Substitutions in an antibody Fv against a DUF7344 protein

The target is a DUF7344 domain-containing protein from Natrialbaceae: MKYGVSMKPQTENPNDGETPSVASTDLFVAFSAERRQHALAYLAQKPAAIPLGDLAEYLTLVEGDPSYDRYERVLTDLYHNHVPKLVDAGIVTYERETELVALSVTRRVLSPYLQLAELETVSSASND

The starting Fv (chains H: and L:, target residues unprefixed, each chain numbered sequentially): VH: QITLKESGPTLVKPTQTLTLTCTFSGFSPSIDPPMDSWIRQPPGKALEWLASIFGTDYKGYNPSLKSRLTVTKDTSKNQVVLTMTNMDPVDTATYYCARAETLDNYYWGQGTLVTVSS VL: DIQMTQSPSSLSTSVGDRVTITCRASQDILDNLAWYQQKPGKAPKLLIYDATSLQSGVASRFSGSGSGTDFTFTISSLQPEDVATYFCQQLRSSPFTFGQGTKLEIK

Predicted starting complex, target first:
Amino acid sequence: MKYGVSMKPQTENPNDGETPSVASTDLFVAFSAERRQHALAYLAQKPAAIPLGDLAEYLTLVEGDPSYDRYERVLTDLYHNHVPKLVDAGIVTYERETELVALSVTRRVLSPYLQLAELETVSSASND
Amino acid sequence: QITLKESGPTLVKPTQTLTLTCTFSGFSPSIDPPMDSWIRQPPGKALEWLASIFGTDYKGYNPSLKSRLTVTKDTSKNQVVLTMTNMDPVDTATYYCARAETLDNYYWGQGTLVTVSS
Amino acid sequence: DIQMTQSPSSLSTSVGDRVTITCRASQDILDNLAWYQQKPGKAPKLLIYDATSLQSGVASRFSGSGSGTDFTFTISSLQPEDVATYFCQQLRSSPFTFGQGTKLEIK
Repeated sequence: MKYGVSMKPQTENPNDGETPSVASTDLFVAFSAERRQHALAYLAQKPAAIPLGDLAEYLTLVEGDPSYDRYERVLTDLYHNHVPKLVDAGIVTYERETELVALSVTRRVLSPYLQLAELETVSSASND
Repeated sequence: QITLKESGPTLVKPTQTLTLTCTFSGFSPSIDPPMDSWIRQPPGKALEWLASIFGTDYKGYNPSLKSRLTVTKDTSKNQVVLTMTNMDPVDTATYYCARAETLDNYYWGQGTLVTVSS
Repeated sequence: DIQMTQSPSSLSTSVGDRVTITCRASQDILDNLAWYQQKPGKAPKLLIYDATSLQSGVASRFSGSGSGTDFTFTISSLQPEDVATYFCQQLRSSPFTFGQGTKLEIK
């Protein structure tokens, strides 16, 4: 097997890298769940790759009413639902041996979508 | 403003266990769980990441040193402690602690030189 | 492990000169790269995060560029207080490795 998975281009367009590695439709889908929005926003603020458990802890705190049971449910949902979707979209990587999750796209790629989510979150969440 | 200070022995004999304490003072308004790290620098050589503790529970270790390292955190004392077993002269280095809260809230201690010799 | 190769290992130049230091990662690290300044006997100080973003309180003569595997750190006009060793660090994947450093001196 010559350069199978590790050498495969992430883009569907063969034009020499002028096309983004992640399509805008994948980014819209990634941002279609509130938990994924907050997860990506958090990852965008961290200086290094972080454990999936640290992400789950953060989300549990932000979503309110934290408990160990809530944490376990958030972690399970991230592991089985959200992380696989984000990995399949080429937006994050997850390394099982280290349990680290990291962005697979630059923060600049996420920024317009994070801004849109914040505008909608602000208009729906706050009236002060 | 957060200030970090490393403390512990400056001279250790081969085979002994090193224990270093990083003490945090001051406060940050950030609610993000921090990443607290230990990094070392042998004289004249590159910095080497040793271990991190993320938030309250999660620990990551440099795989080349994992069997010798333990990092723990005592939030009541504002301390992070590194333990490194079976010290050897090649482990002579300046040891730093660091805290990252967000991309632009990243703080280092002044470092402590640990010399390993018989 | 992701290896970070810095170039040059040392550099001697004049006040007012443009300084360029490069860092190459052995694998794609996107923009997950930091640049540090370390003066003798002092801890590293963060200058640039996310490859291109200037840390708060850092002089505008410092800049970073690049993404993927090739990164450049620039001092637009060298000042006497910039004598230091400069390091890059990748924050993409554990272990979070550093370049070997570039020692900057003034002629």

All structures and outcomes here are computed predictions, and none has been checked by experiment.

Mutant 1. What does H:T56→R + H:Y58→S do in CDR-H2? H:T56 grazes target E57, while H:Y58 rests against P51 and G53 and hydrogen-bonds to Y71. Prediction: the pair is harmless but no help, so the starting design remains the baseline. The arginine takes over the hydrogen bond to Y71 and lies against it, and the serine keeps only P51. Gains at one position may offset losses at the other.

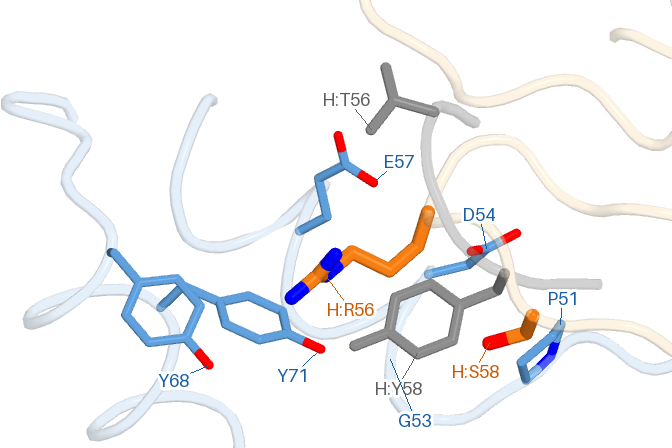
H:T56→R + H:Y58→S near target P51, E57 and Y71, with old side chains gray, new ones orange and target residues blue. These views use one predicted model apiece and draw its polar contacts as dashes; a bond that most other predictions lack is treated as absent in the text.

Mutant 2. In CDR-L3, L:R92 hydrogen-bonds to the backbone of target L103. How does L:R92→M fare? Prediction: the mutant is a poorer predicted binder. Its placement on the target is uncertain, but a methionine side chain cannot donate that hydrogen bond, which may explain the loss.

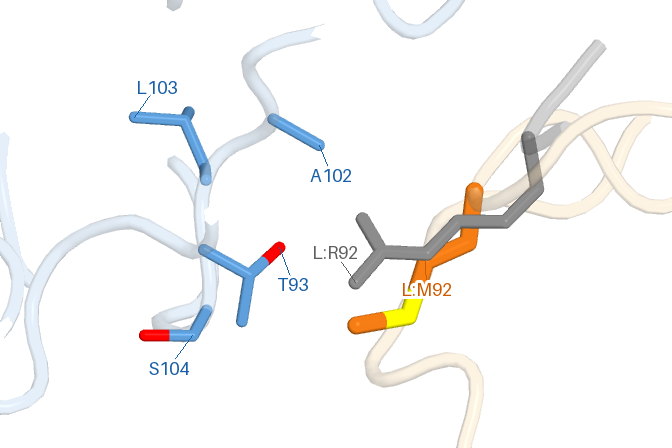
L:R92→M beside target A102, L103 and S104.

Mutant 3. What if an aromatic ring replaces the same arginine and its bond to target L103, as in L:R92→Y? Prediction: this substitution impairs binding. No reliable pose emerges. Tyrosine can donate a hydrogen bond, so the site may depend on arginine's reach, flexibility or charge.

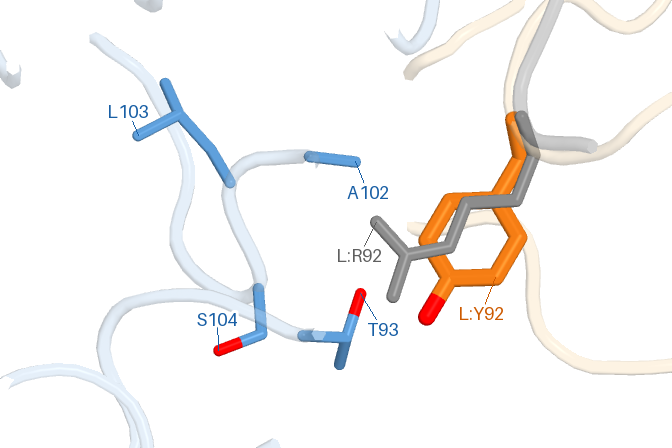
L:R92→Y beside target A102, L103 and S104.

Mutant 4. What follows from H:Y58→F + L:R92→L? The tyrosine contacts target P51, G53 and Y71, and the arginine bonds to the L103 backbone. Prediction: the mutant comes out behind the baseline. The new contacts are unclear, though neither new side chain can hydrogen-bond. Mutants 2 and 3 make the missing arginine a likely cause, without clearing the phenylalanine.

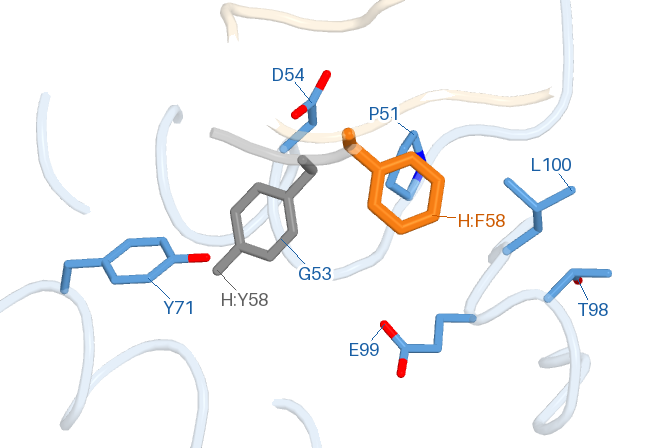
H:Y58→F among target P51, G53, Y71 and L100.

Mutant 5. H:F54 in CDR-H2 lies against target I50, P51 and D54, while L:S94 in CDR-L3 just brushes L100. What should we expect from H:F54→V + L:S94→N? Prediction: together they destabilize the complex. The modelled pose is too doubtful to read. Valine may be too short to cover the surface under the ring, although this pair alone cannot separate the two effects.

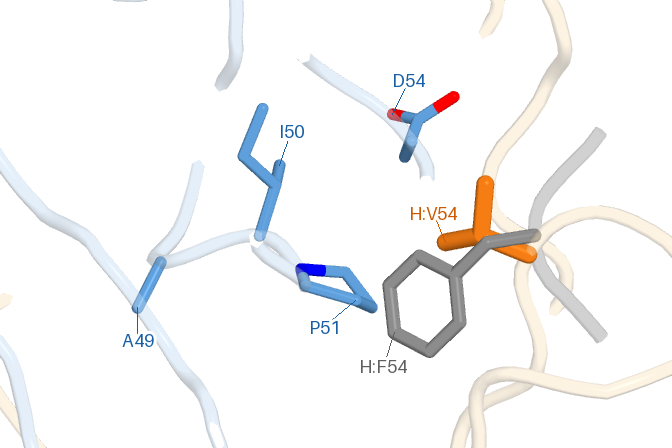
H:F54→V next to target I50, P51 and D54.

Mutant 6. How about H:F54→M + H:G55→P? This exchanges the ring on target I50, P51 and D54, along with a glycine that lightly touches D54 and E57. Prediction: the combination is harmful. There is no dependable structure to consult, but methionine lacks the flat aromatic face and proline restricts the loop's backbone. Either could be responsible.

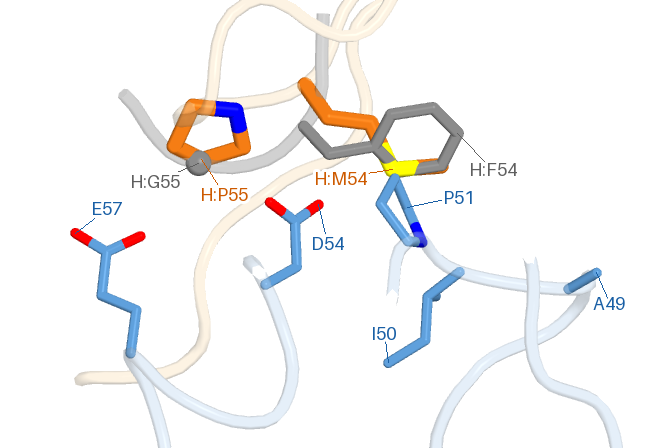
H:F54→M + H:G55→P near target I50, P51, D54 and E57.

Mutant 7. What happens when L:R92→D reverses the charge of the residue bonded to the backbone of target L103? Prediction: binding is impaired, and the starting design is still the baseline. The geometry is unresolved, but aspartate is short and offers no side-chain donor. Every replacement tried here comes out behind, suggesting a need for arginine's long, positive donor group.

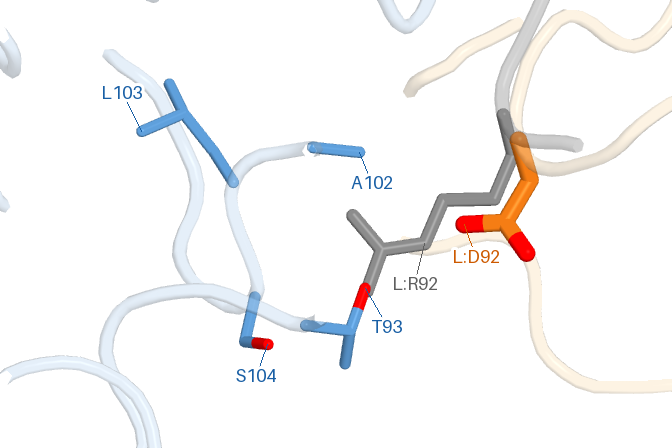
L:R92→D laid onto the baseline's pose, near target A102, L103 and S104.

Mutant 8. H:T56 makes only glancing contact with target E57. What comes of removing its methyl group with H:T56→S? Prediction: the substitution improves binding, and this mutant becomes the baseline. Serine settles against target G53 and D54. Its hydroxyl hydrogen-bonds to D54, and its backbone bonds to D54 and E57. Losing the branch probably lets the loop sit closer to these acidic residues.

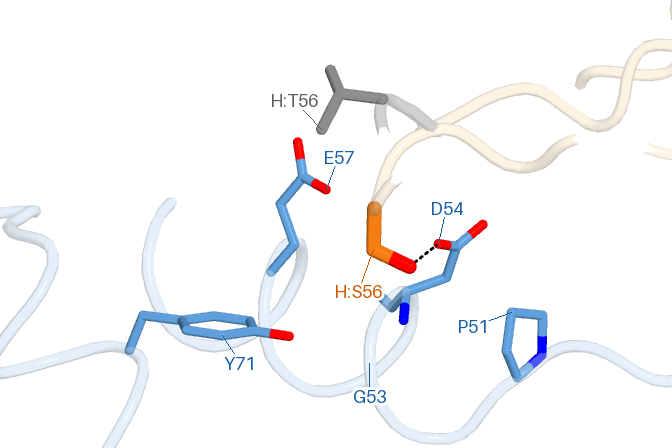
H:T56→S near target G53, D54 and E57, with the old binder laid onto the new pose.

Mutant 9. Where does H:F54→D + L:L91→Y lead? H:F54 now rests on target P51 and D54. L:L91, in CDR-L3, touches P47 and A48 and shares a backbone hydrogen bond with A49. Prediction: the mutant falls far behind the baseline. Its contacts cannot be assigned with confidence. The new aspartate may repel target D54, and the tyrosine may crowd the target loop around A48, but their shares of the loss are unknown.

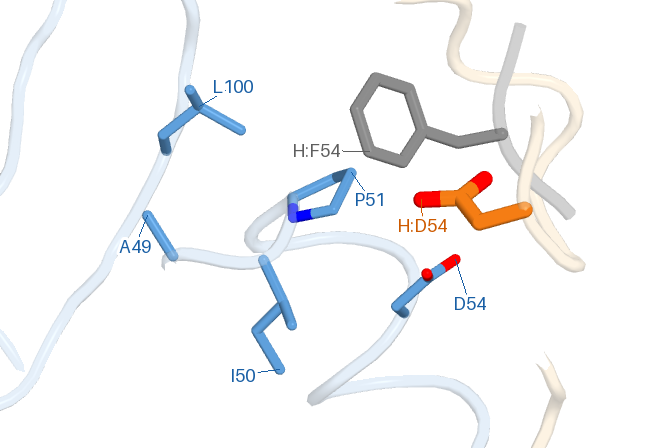
H:F54→D facing target I50, P51 and D54.

Mutant 10. What does L:S94→N do alone, given that the serine only skims target T98 and L100? Prediction: it is harmless, with no real gain, and is not carried forward. Asparagine finds no consistent partner. Elsewhere, the backbone hydrogen bond from H:P33 to target K46 disappears at no evident cost. Although the baseline has since changed, this points to H:F54→V as the likelier problem in mutant 5.

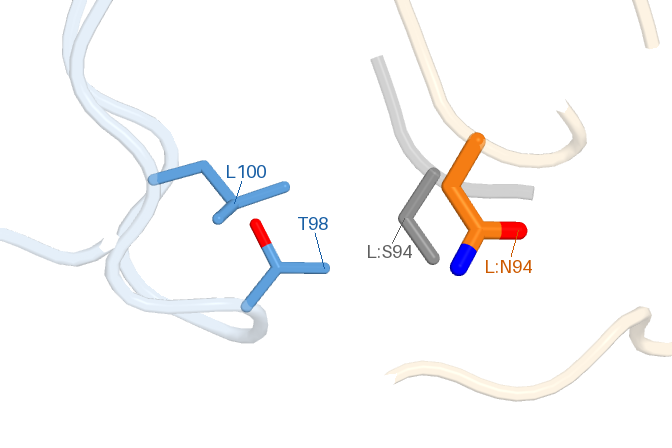
L:S94→N beside target T98 and L100.

Mutant 11. H:F54→I swaps the ring on target P51 and D54 for a branched hydrophobic side chain. Which way does it go? Prediction: the complex is strongly destabilized. No trustworthy pose is available, but this single substitution isolates the position. Hydrophobicity alone seems insufficient, and the broad, flat ring is probably what suits P51. That reading also fits the mutants carrying valine, methionine and aspartate here.

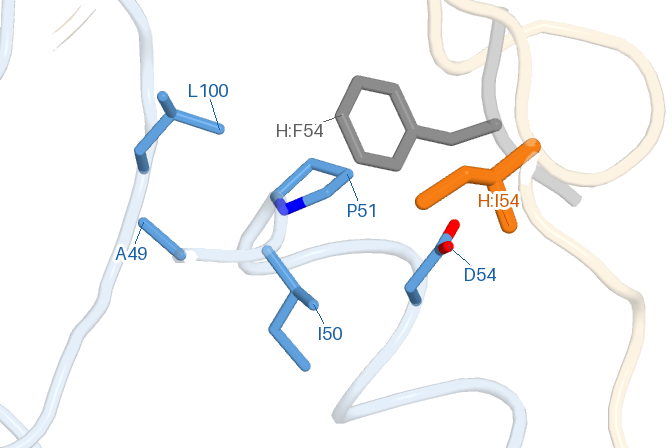
H:F54→I laid onto the baseline's pose, near target I50, P51 and D54.

Mutant 12. The backbone of H:G55 now hydrogen-bonds to target D54, while L:D31 in CDR-L1 touches T106 and forms a salt bridge with R107. What is the effect of H:G55→L + L:D31→E? Prediction: the pair is helpful, and both substitutions enter the baseline. Leucine lies against target E57, and glutamate keeps T106 but pairs with R108 instead of R107. H:P33 gains contact with target Y42 and Y58, whereas H:M35 loses A48 and H:S56 loses G53. Added packing may explain the gain, but this comparison cannot credit either substitution alone.

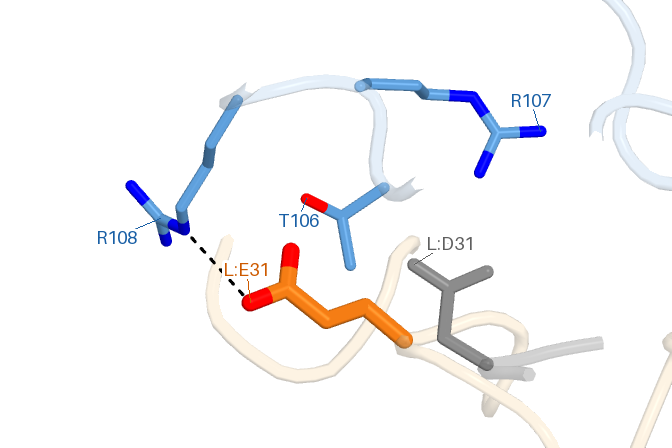
L:D31→E alongside target T106, R107 and R108.

Mutant 13. What do we get from H:D32→S + H:L103→D? H:D32 in CDR-H1 leans on target Y42. H:L103 in CDR-H3 contacts Q45, K46, P47 and R107, and shares a backbone hydrogen bond with Q45. Prediction: this is a far better predicted binder and the new baseline. Serine stays against Y42 and hydrogen-bonds to both Y42 and K46. Aspartate retains the Q45 and P47 contacts and forms a salt bridge with R107. Meanwhile H:I31 reaches target L61, H:M35 regains A48, and H:P33 trades Y42 for E57. A small hydroxyl and a complementary charge plausibly suit these polar neighbors, though neither substitution is tested separately.

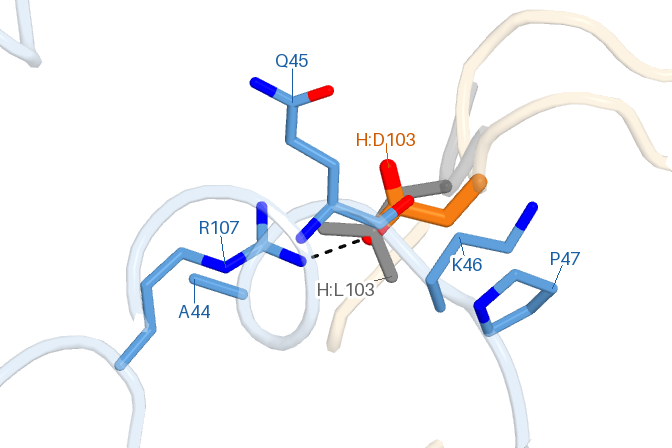
H:L103→D among target Q45, K46, P47 and R107.

Mutant 14. L:E31 rests on target T106 and R108 and forms a salt bridge with R108. What happens if L:E31→D restores the shorter acid? Prediction: the mutant comes out ahead and becomes the baseline. Aspartate keeps T106 and engages R107 through a salt bridge and a hydrogen bond to its backbone. The charge is unchanged, so the shorter reach probably places it better. In hindsight, H:G55→L is the likelier source of the gain in mutant 12, although the surroundings now differ.

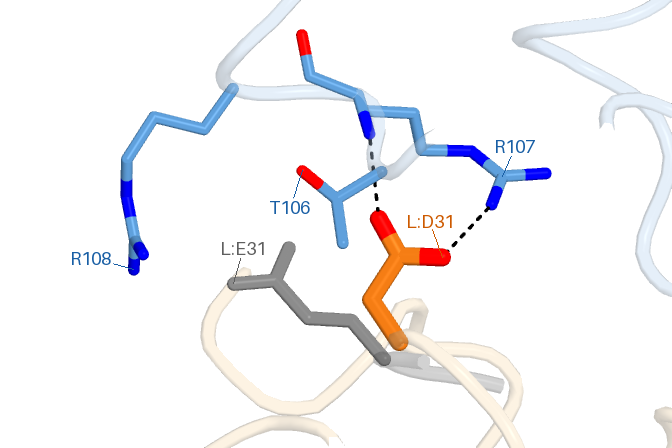
L:E31→D alongside target T106, R107 and R108.

The best design is mutant 14, a far better predicted binder than the start, from which it differs by H:D32→S + H:G55→L + H:T56→S + H:L103→D: VH: QITLKESGPTLVKPTQTLTLTCTFSGFSPSISPPMDSWIRQPPGKALEWLASIFLSDYKGYNPSLKSRLTVTKDTSKNQVVLTMTNMDPVDTATYYCARAETDDNYYWGQGTLVTVSS VL: DIQMTQSPSSLSTSVGDRVTITCRASQDILDNLAWYQQKPGKAPKLLIYDATSLQSGVASRFSGSGSGTDFTFTISSLQPEDVATYFCQQLRSSPFTFGQGTKLEIK

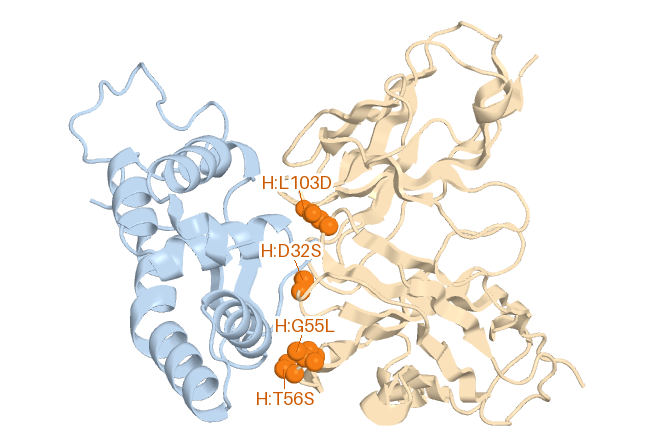
The whole final complex, with the target pale blue, the binder pale orange and side chains that differ from the start as orange spheres.

What, then, does this target want from a binder? The predictions favor short acidic side chains around target R107, supplied by H:D103, L:D31 and L:D50. They favor small hydroxyl residues at H:32, facing target Y42 and K46, and at H:56, facing D54. The preferred packing comes from an aromatic ring at H:54 over target I50 and P51 and a leucine at H:55 against E57, while arginine at L:92 reaches the L103 backbone. Support for H:S32, H:L55 and H:D103 comes only from paired substitutions.

H:58 and L:94 appear more tolerant. The predictions argue against replacing L:R92, exchanging H:F54 for a non-aromatic residue, or lengthening the acid at L:31 in the final design.